A glutamate in a loop of the target, a bacterial NUDIX domain-containing protein, marks the middle of this binding site, with an arginine and an aspartate following it in the chain. The binder is a helical miniprotein of 83 residues. All structures and effects described here come from a prediction model, and real binding may differ.

Target sequence: MSADSNGDLRFPVSVKGVLLENSRVVLLLNERDEWELPGGRLERGEDPIACLEREFAEELGIGVVAEGILDCWLYRVLPEKEVLIITYGVRRADQREFRASIEHRKFGIFAIPELDGIAMPEGYRRSIRKYAARRSAC

Starting binder sequence: MSLDERLRRALEEMSRIKGKGETVELAREELDRVEESGEKISFEMARFAYVAAKYLKEYGGREDDELLERLMRVYEKYVDERV

This is the structural model for those sequences.
């Protein structure tokens, strides 16, 4: 968290997406050996949905369509670095195969019951379960 | 040998009471390389900085404070640029 010259608090924003297909979710392994939702930092002038689309293309090589906000919270990455996480439900916009960059991340595809057995921040787990419940209510 | 494997071996030496010298030497080499190159912080380097800093916090002393700050600065830059 940082403040500008007027004392206003500023937070970086990361936009993440839950792509749930056949009751399975795609996750990326980060540098801390934790699984996280695909997505990334919102850039200047970028709408959250555009950020989500760009990040899925960059990280997994696929196009997505946003289906609504799931959750929003402050995530403390380091003692003095908080990031506002916004999560969306998403669906595919194409049928391309997942391709993670070798230089950046490894991906994994998990069934919902498997999520309790992997290292993952609770906010992401909560978002996945929210989307799964939303999809089941149809 | 990958950087991750070199780090793992250095940390195993430190844990066996042989001291932290190999981990410190590896960290200095990689930090110098990154600072000289000016390159964007890679996933592998960020992971290295995170893991090395974690273990130096556990096994290091005040003589390692400068090195620890350098490692954390690299990791913080990665955090600021990526996630």
């Amino acid at each position: 968290m940082s403040a500008d010259s007027n004392g206003d608090l500023r937070f970086p924003v990361s936009v993440k997406g839950v792509l749930l297909e056949n009751s399975r979710v795609v996750l990326l392994l980060n540098e801390r050996d934790e699984w996280e939702l695909p997505g990334g930092r919102l850039e200047r002038g970028e709408d959250p949905i555009a950020c989500l689309e760009r990040e899925f293309a960059e990280e997994l090589g696929i196009g997505v369509v946003a289906e609504g906000i799931l959750d929003c919270w402050l995530y403390r990455v380091l003692p003095e670095k908080e990031v506002l996480i916004i999560t969306y439900g998403v669906r595919r916009a194409d049928q391309r195969e997942f391709r993670a960059s070798i230089e950046h991340r490894k991906f994994g595809i998990f069934a919902i019951p498997e999520l309790d057995g992997i290292a993952m921040p609770e906010g992401y787990r909560r978002s996945i379960r929210k989307y799964a419940a939303r999809r089941s209510a149809c | 040998m990958s950087l991750d494997e070199r780090l793992r071996r250095a940390l195993e030496e430190m844990s066996r009471i042989k001291g932290k010298g190999e981990t410190v030497e590896l960290a200095r080499e990689e930090l110098d390389r990154v600072e000289e190159s000016g390159e964007k912080i890679s996933f592998e380097m960020a992971r290295f900085a995170y893991v090395a800093a974690k273990y130096l916090k556990e096994y290091g002393g005040r003589e390692d404070d400068e090195l620890l700050e350098r490692l954390m600065r690299v990791y913080e830059k990665y955090v600021d640029e990526r996630v």

That glutamate is the target's E31, followed by R32 and D33. Nearby strands carry the target's V77, L78, K81 and R41. The binder presents F43, R47 and Y50 from helix 3, and Y75, E76, Y78, V79 and D80 from helix 4. Every swap is in the binder, and each mutant is compared with the template, the best design up to that point.

What happens when Y50->E in helix 3 is combined with M72->F in helix 4? The mutant is expected to be a weaker binder. Y50 lies against the target's R32 in the template, and M72 grazes the target's L78. The model cannot place the mutant with confidence, so its contacts are unknown and neither swap can be singled out.

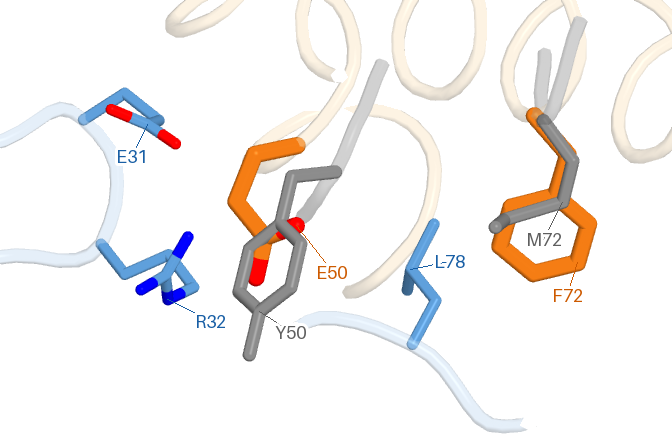
Y50->E and M72->F near the target's E31, R32 and L78, with old side chains in gray, new ones in orange and target residues in blue. In every panel, a dashed line is a polar contact in that particular model; a bond that most other predictions lack is treated as absent in the text.

How does the binder fare with I17->G in a loop and V79->L in helix 4? A stronger binder is expected, and this mutant becomes the template. Position 17 makes no lasting contact either way. L79 keeps valine's backbone hydrogen bond to the target's R41 and its packing on V77 and K81, while also reaching L78. Elsewhere, the binder's F43 meets the target's E103, and R47 settles against the like-charged R105. Fuller coverage of a hydrophobic patch plausibly helps, though the swaps are not tested apart.

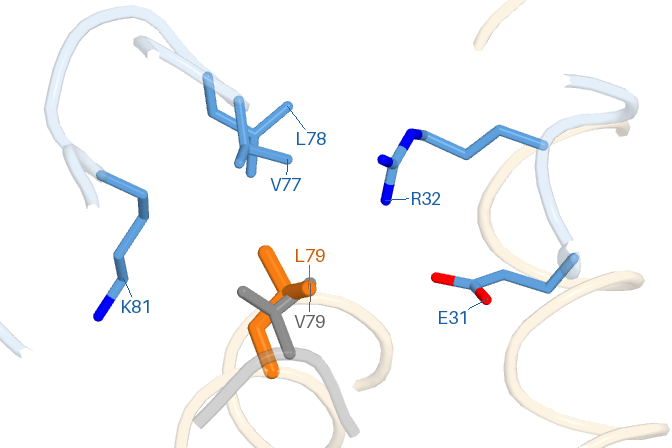
V79->L beside the target's V77, L78 and K81.

What comes of M72->G together with E76->W, both in helix 4? This pair is expected to give a weaker binder. M72, which now rests on the target's L78, loses that contact as glycine. W76 touches the target's L78 and K81, as glutamate does, and adds E80. Lost packing, glycine's low helix propensity or the removal of a negative charge near K81 could each contribute.

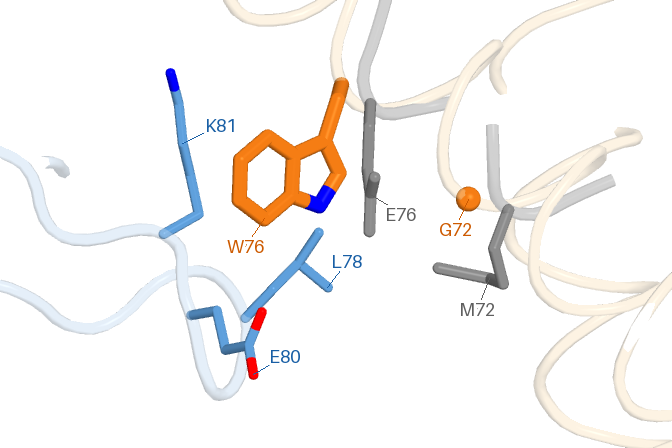
E76->W and M72->G with the target's L78, E80 and K81.

What about L79->M with R82->E, toward the end of helix 4? The expectation is a weaker binder. M79 keeps the backbone bond to the target's R41 and touches V77, but lets go of L78 and K81. The binder's R82 forms a salt bridge with the target's E31, whereas E82 only brushes G40 and R41. The recently gained contacts with the target's E103 and R105 also disappear, leaving several possible causes.

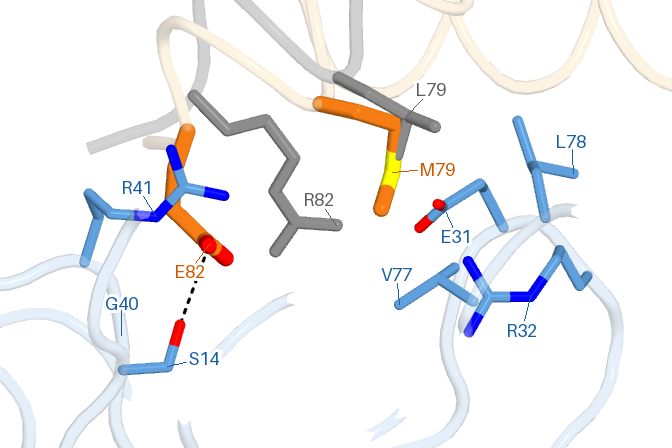
L79->M and R82->E amid the target's E31, R41, V77 and L78.

How does Y50->M do by itself in helix 3? It is expected to make a weaker binder. Both side chains lie against the target's R32, so the contacts alone do not explain the difference. A flat aromatic ring may suit arginine's planar, charged group better than a flexible methionine does.

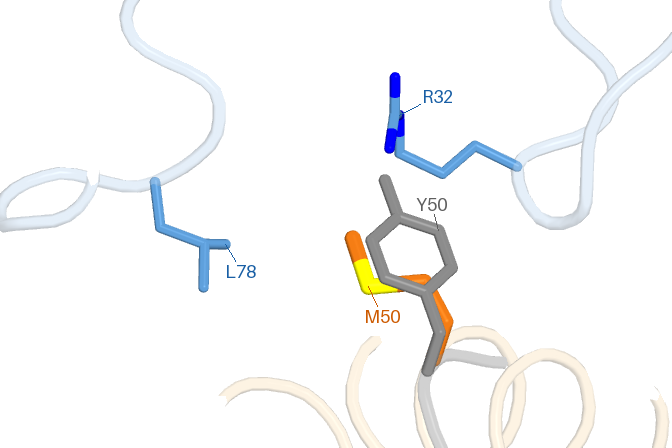
Y50->M next to the target's R32 and L78.

And the same substitution in helix 4, Y75->M? This mutant is also expected to be a weaker binder. Y75 hydrogen-bonds to the target's E31 and R32 and packs against both, as well as L78. Methionine retains only L78, and the binder's R47 leaves the target's R105. Tyrosine appears to link the charged loop to the hydrophobic strand, using both its hydroxyl and its ring.

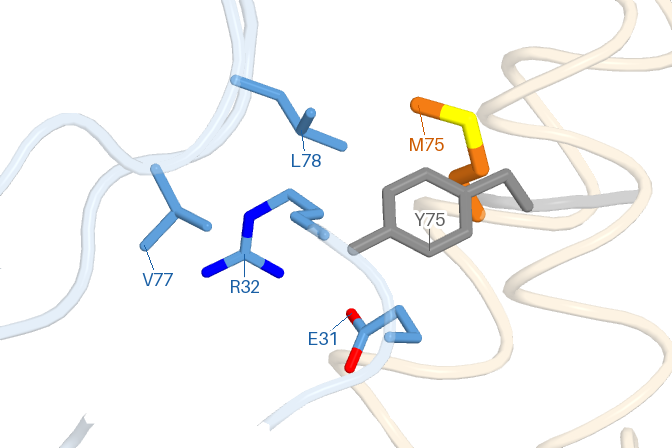
Y75->M among the target's E31, R32, V77 and L78.

What does V51->F do in helix 3? The mutant is expected to be a stronger binder and takes over as the template. Valine has no steady contact with the target, but phenylalanine reaches R32 and D33. The added packing probably accounts for the gain, even though the binder's R47 no longer rests on the target's R105. Charged residues still offer surface for a ring to cover.

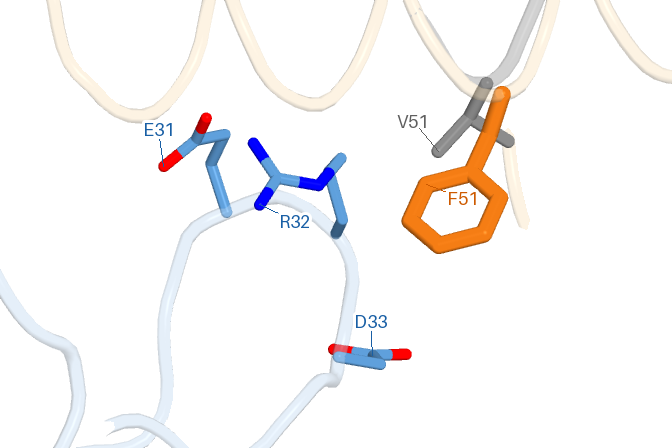
V51->F with the target's E31, R32 and D33.

Where do F43->S in helix 3 and D80->Y in helix 4 lead? They are expected to give a much weaker binder. F43 covers the target's N30, E31, H104 and R105, while serine meets only E103. Y80 makes a backbone hydrogen bond to the target's R41 but lacks aspartate's salt bridge with K81. The binder's R47 regains R105, yet M72 and Y75 lose the target's L78, and L79 loses K81. Both helices seem to loosen, and the cost cannot be divided between the swaps.

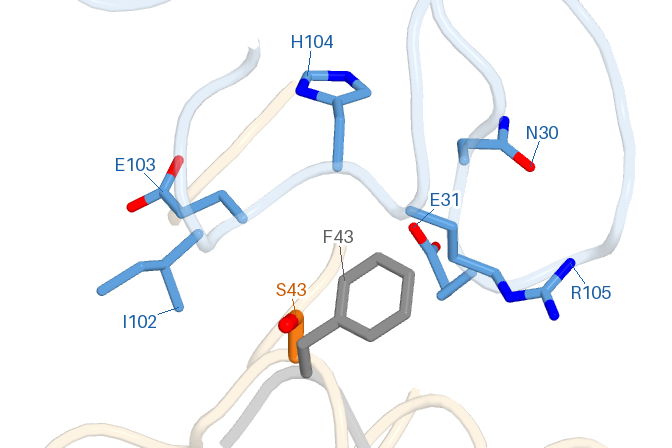
F43->S near the target's N30, E31, E103, H104 and R105.

What if the neighbors in helix 3 become smaller, with Y50->V and F51->G? A weaker binder is expected. V50 still touches the target's R32, but G51 gives up the packing on R32 and D33. Removing both rings probably leaves that loop less covered, and glycine may also unsettle the helix.

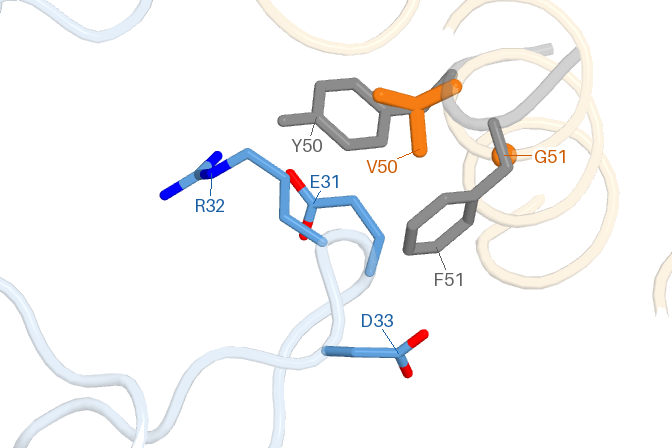
F51->G and Y50->V facing the target's E31, R32 and D33.

How does helix 4 respond to L79->A with R82->K? The result is expected to be a weaker binder. Alanine keeps the backbone bond to the target's R41 but reaches none of V77, L78 and K81. The binder's R82 forms salt bridges with the target's E31 and E36, despite lying near the positive K16 and R32, whereas lysine finds no steady partner. Either loss could matter, and a new backbone bond from the binder's V83 to R41 apparently fails to compensate.

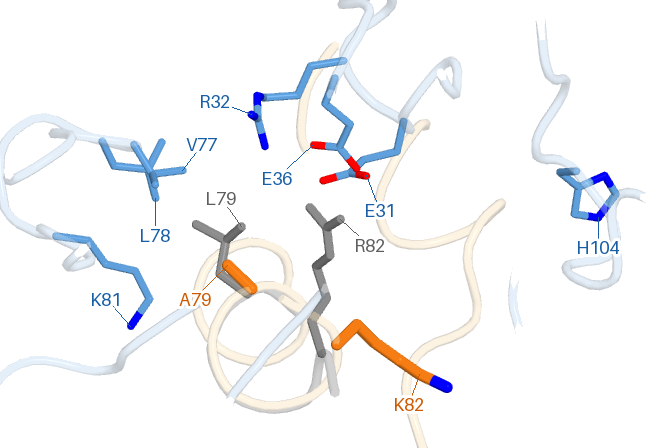
R82->K and L79->A with the target's E31, E36, V77, L78 and K81.

What follows from R28->E in helix 2 plus F51->V in helix 3? This mutant is expected to be a weaker binder than the template. Position 28 stays clear of the target with either charge. Valine at 51 forfeits the packing on the target's R32 and D33. Since it reverses a swap that helps on its own, it is the likelier cause.

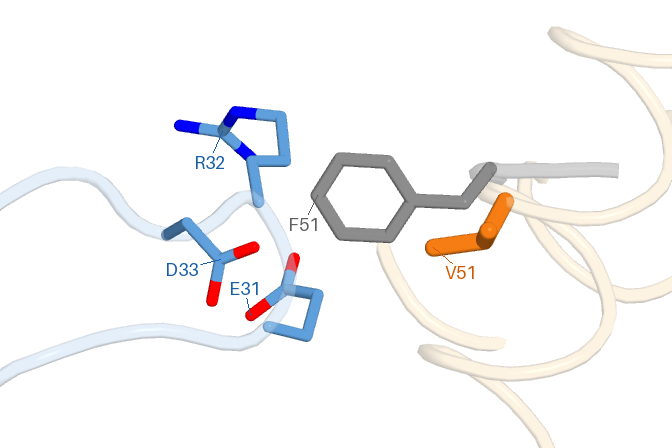
F51->V opposite the target's E31, R32 and D33.

Does V83->A, at the binder's last residue, make a difference? Predicted binding is about the same, and the template stays. Valine only skims the target's G40, R41, E43, R54 and E55, and alanine skims R41. There seems to be little here to lose.

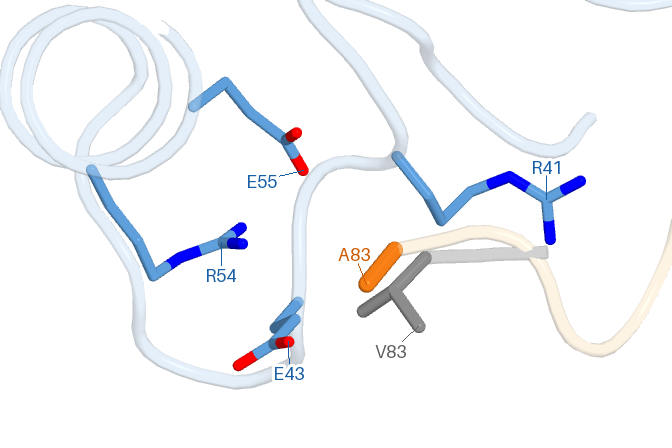
V83->A near the target's R41, E43, R54 and E55.

What is the effect of R47->Y in helix 3 with R82->W in helix 4? Together they are expected to make a weaker binder. R47 packs on the target's E31, hydrogen-bonds to its backbone and forms a salt bridge with D33. Y47 packs on both and hydrogen-bonds to D33, but carries no charge. W82 merely grazes the target's R41, abandoning the salt bridges with E31 and E36. Although the binder's A46 gains contact with E31, losing positive charge beside these acidic residues is a plausible penalty.

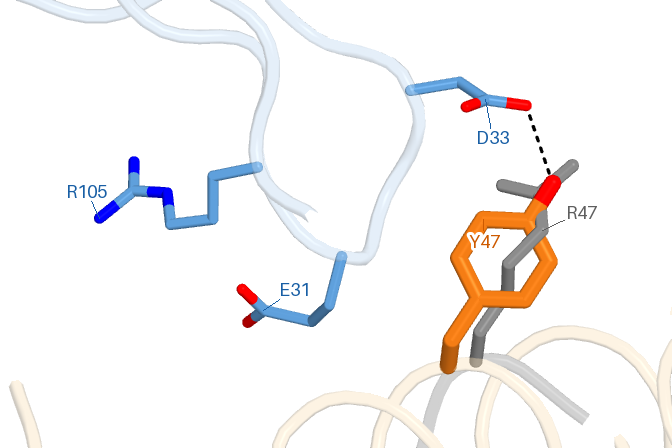
R47->Y with the target's E31, D33 and R105.

How do F51->Y in helix 3 and V83->T at the tail compare? The mutant is expected to bind about as well as the template, which is retained. Y51 preserves the packing on the target's R32 and D33 and adds hydrogen bonds to D33 and the R32 backbone. T83, like valine, makes only glancing contacts. The new bonds may just repay the cost of taking a hydroxyl out of water.

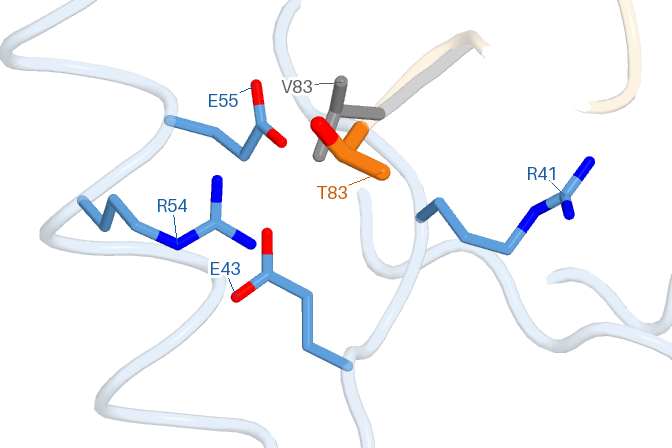
V83->T beside the target's R41, E43, R54 and E55.

What does Y75->E bring to helix 4? The model expects a weaker binder. Glutamate forms a salt bridge with the target's R32 and still packs on E31, but that puts like charges together. Tyrosine's hydrogen bond to E31 and its packing on the target's L78 are gone, and the binder's M72 loses L78 too. Matching the arginine's charge seems a poor trade with an acid next door.

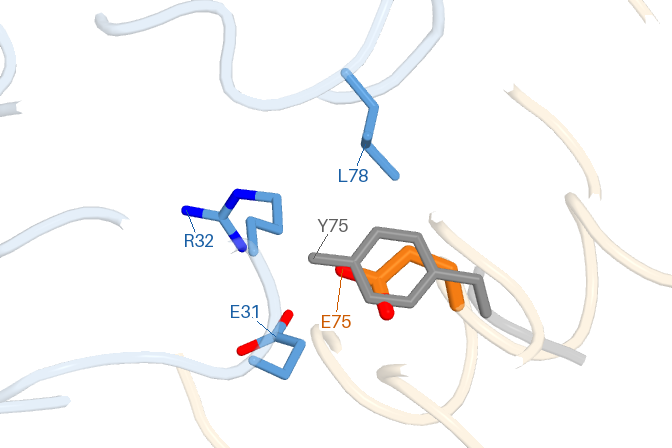
Y75->E among the target's E31, R32 and L78.

What about E44->I and R47->K, both in helix 3? This mutant is expected to be a stronger binder and is carried forward as the template. Position 44 has no steady target contact before or after. K47 keeps the packing on the target's E31 and the salt bridge with D33, but drops arginine's bond to the E31 backbone, and the binder's L79 slips off K81. The contacts do not explain the gain, and neither swap can claim it alone.

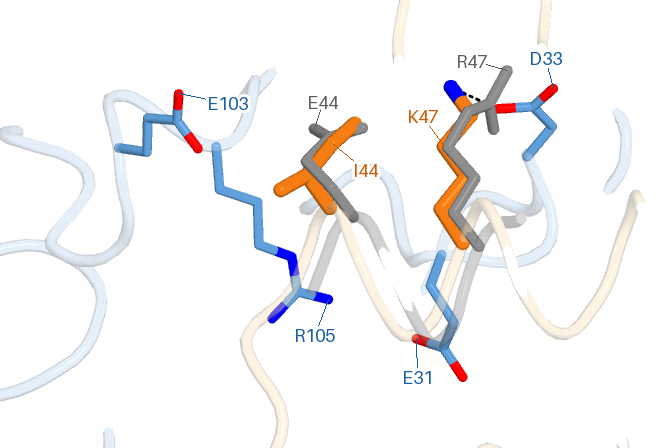
R47->K and E44->I near the target's E31, D33, E103 and R105.

How does Y75->L fare in helix 4? It is expected to be a far weaker binder. Leucine holds the target's L78 but loses all of tyrosine's bonding and packing with E31 and R32. The binder shifts on the target, and its V83 picks up a backbone hydrogen bond to the target's S14. As with methionine, hydrophobic contact alone appears insufficient here.

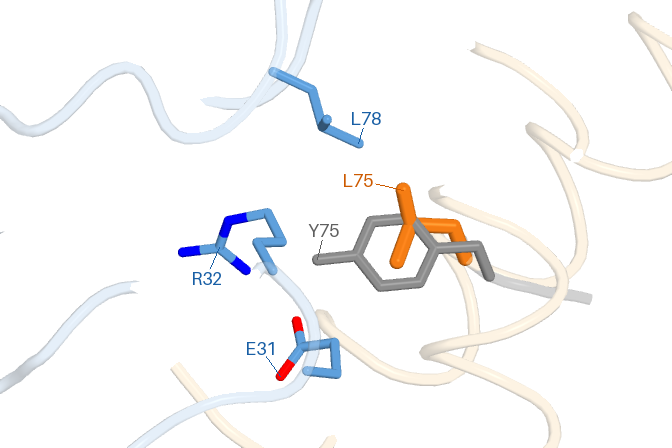
Y75->L with the target's E31, R32 and L78.

What results from F43->Y with I44->T in helix 3? A weaker binder is expected. Y43 keeps phenylalanine's packing on the target's N30, E31 and R105 and adds E103, while position 44 remains out of contact. The contacts offer no clear reason. The hydroxyl may be poorly accommodated, or threonine may suit the helix less well.

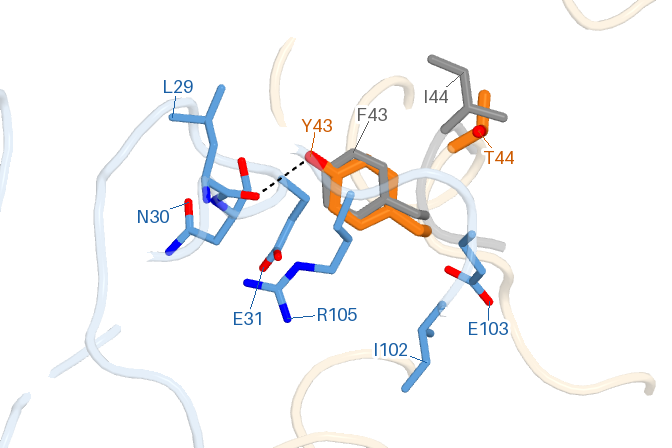
F43->Y and I44->T near the target's N30, E31, E103 and R105.

The best design overall carries I17->G, E44->I, R47->K, V51->F and V79->L. It is expected to be a much stronger binder than the starting design, and its interface is predicted with confidence.

Final binder sequence: MSLDERLRRALEEMSRGKGKGETVELAREELDRVEESGEKISFIMAKFAYFAAKYLKEYGGREDDELLERLMRVYEKYLDERV

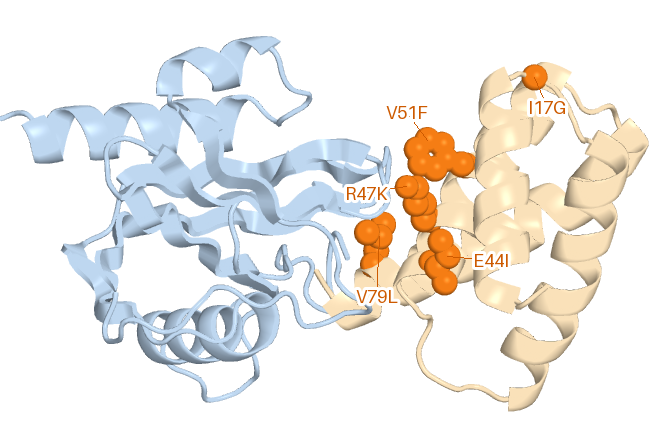
The final complex, with the target in pale blue, the binder in pale orange and side chains that differ from the start as orange spheres.

The predictions favor a binder that surrounds the target's E31, R32 and D33 with aromatic rings. Tyrosine at binder position 75 has the clearest support, bonding to E31 and R32 while reaching L78. Tyrosine at 50 and either phenylalanine or tyrosine at 51 cover R32, with 51 extending to D33. F43 and Y78 also lie against E31, though neither is tested alone.

Evidence from paired swaps favors leucine at binder position 79 and methionine at 72 over the target's V77 and L78 patch. It also favors a positive side chain at 47 for the target's D33, aspartate at 80 for K81, and keeping arginine at 82. Position 83 tolerates the small side chains tried. The predictions argue against replacing the rings at 50, 51 and 75 with nonaromatic residues, shrinking the side chains at 43, 72 and 79, or offering the target's R32 an acid that must also sit beside E31.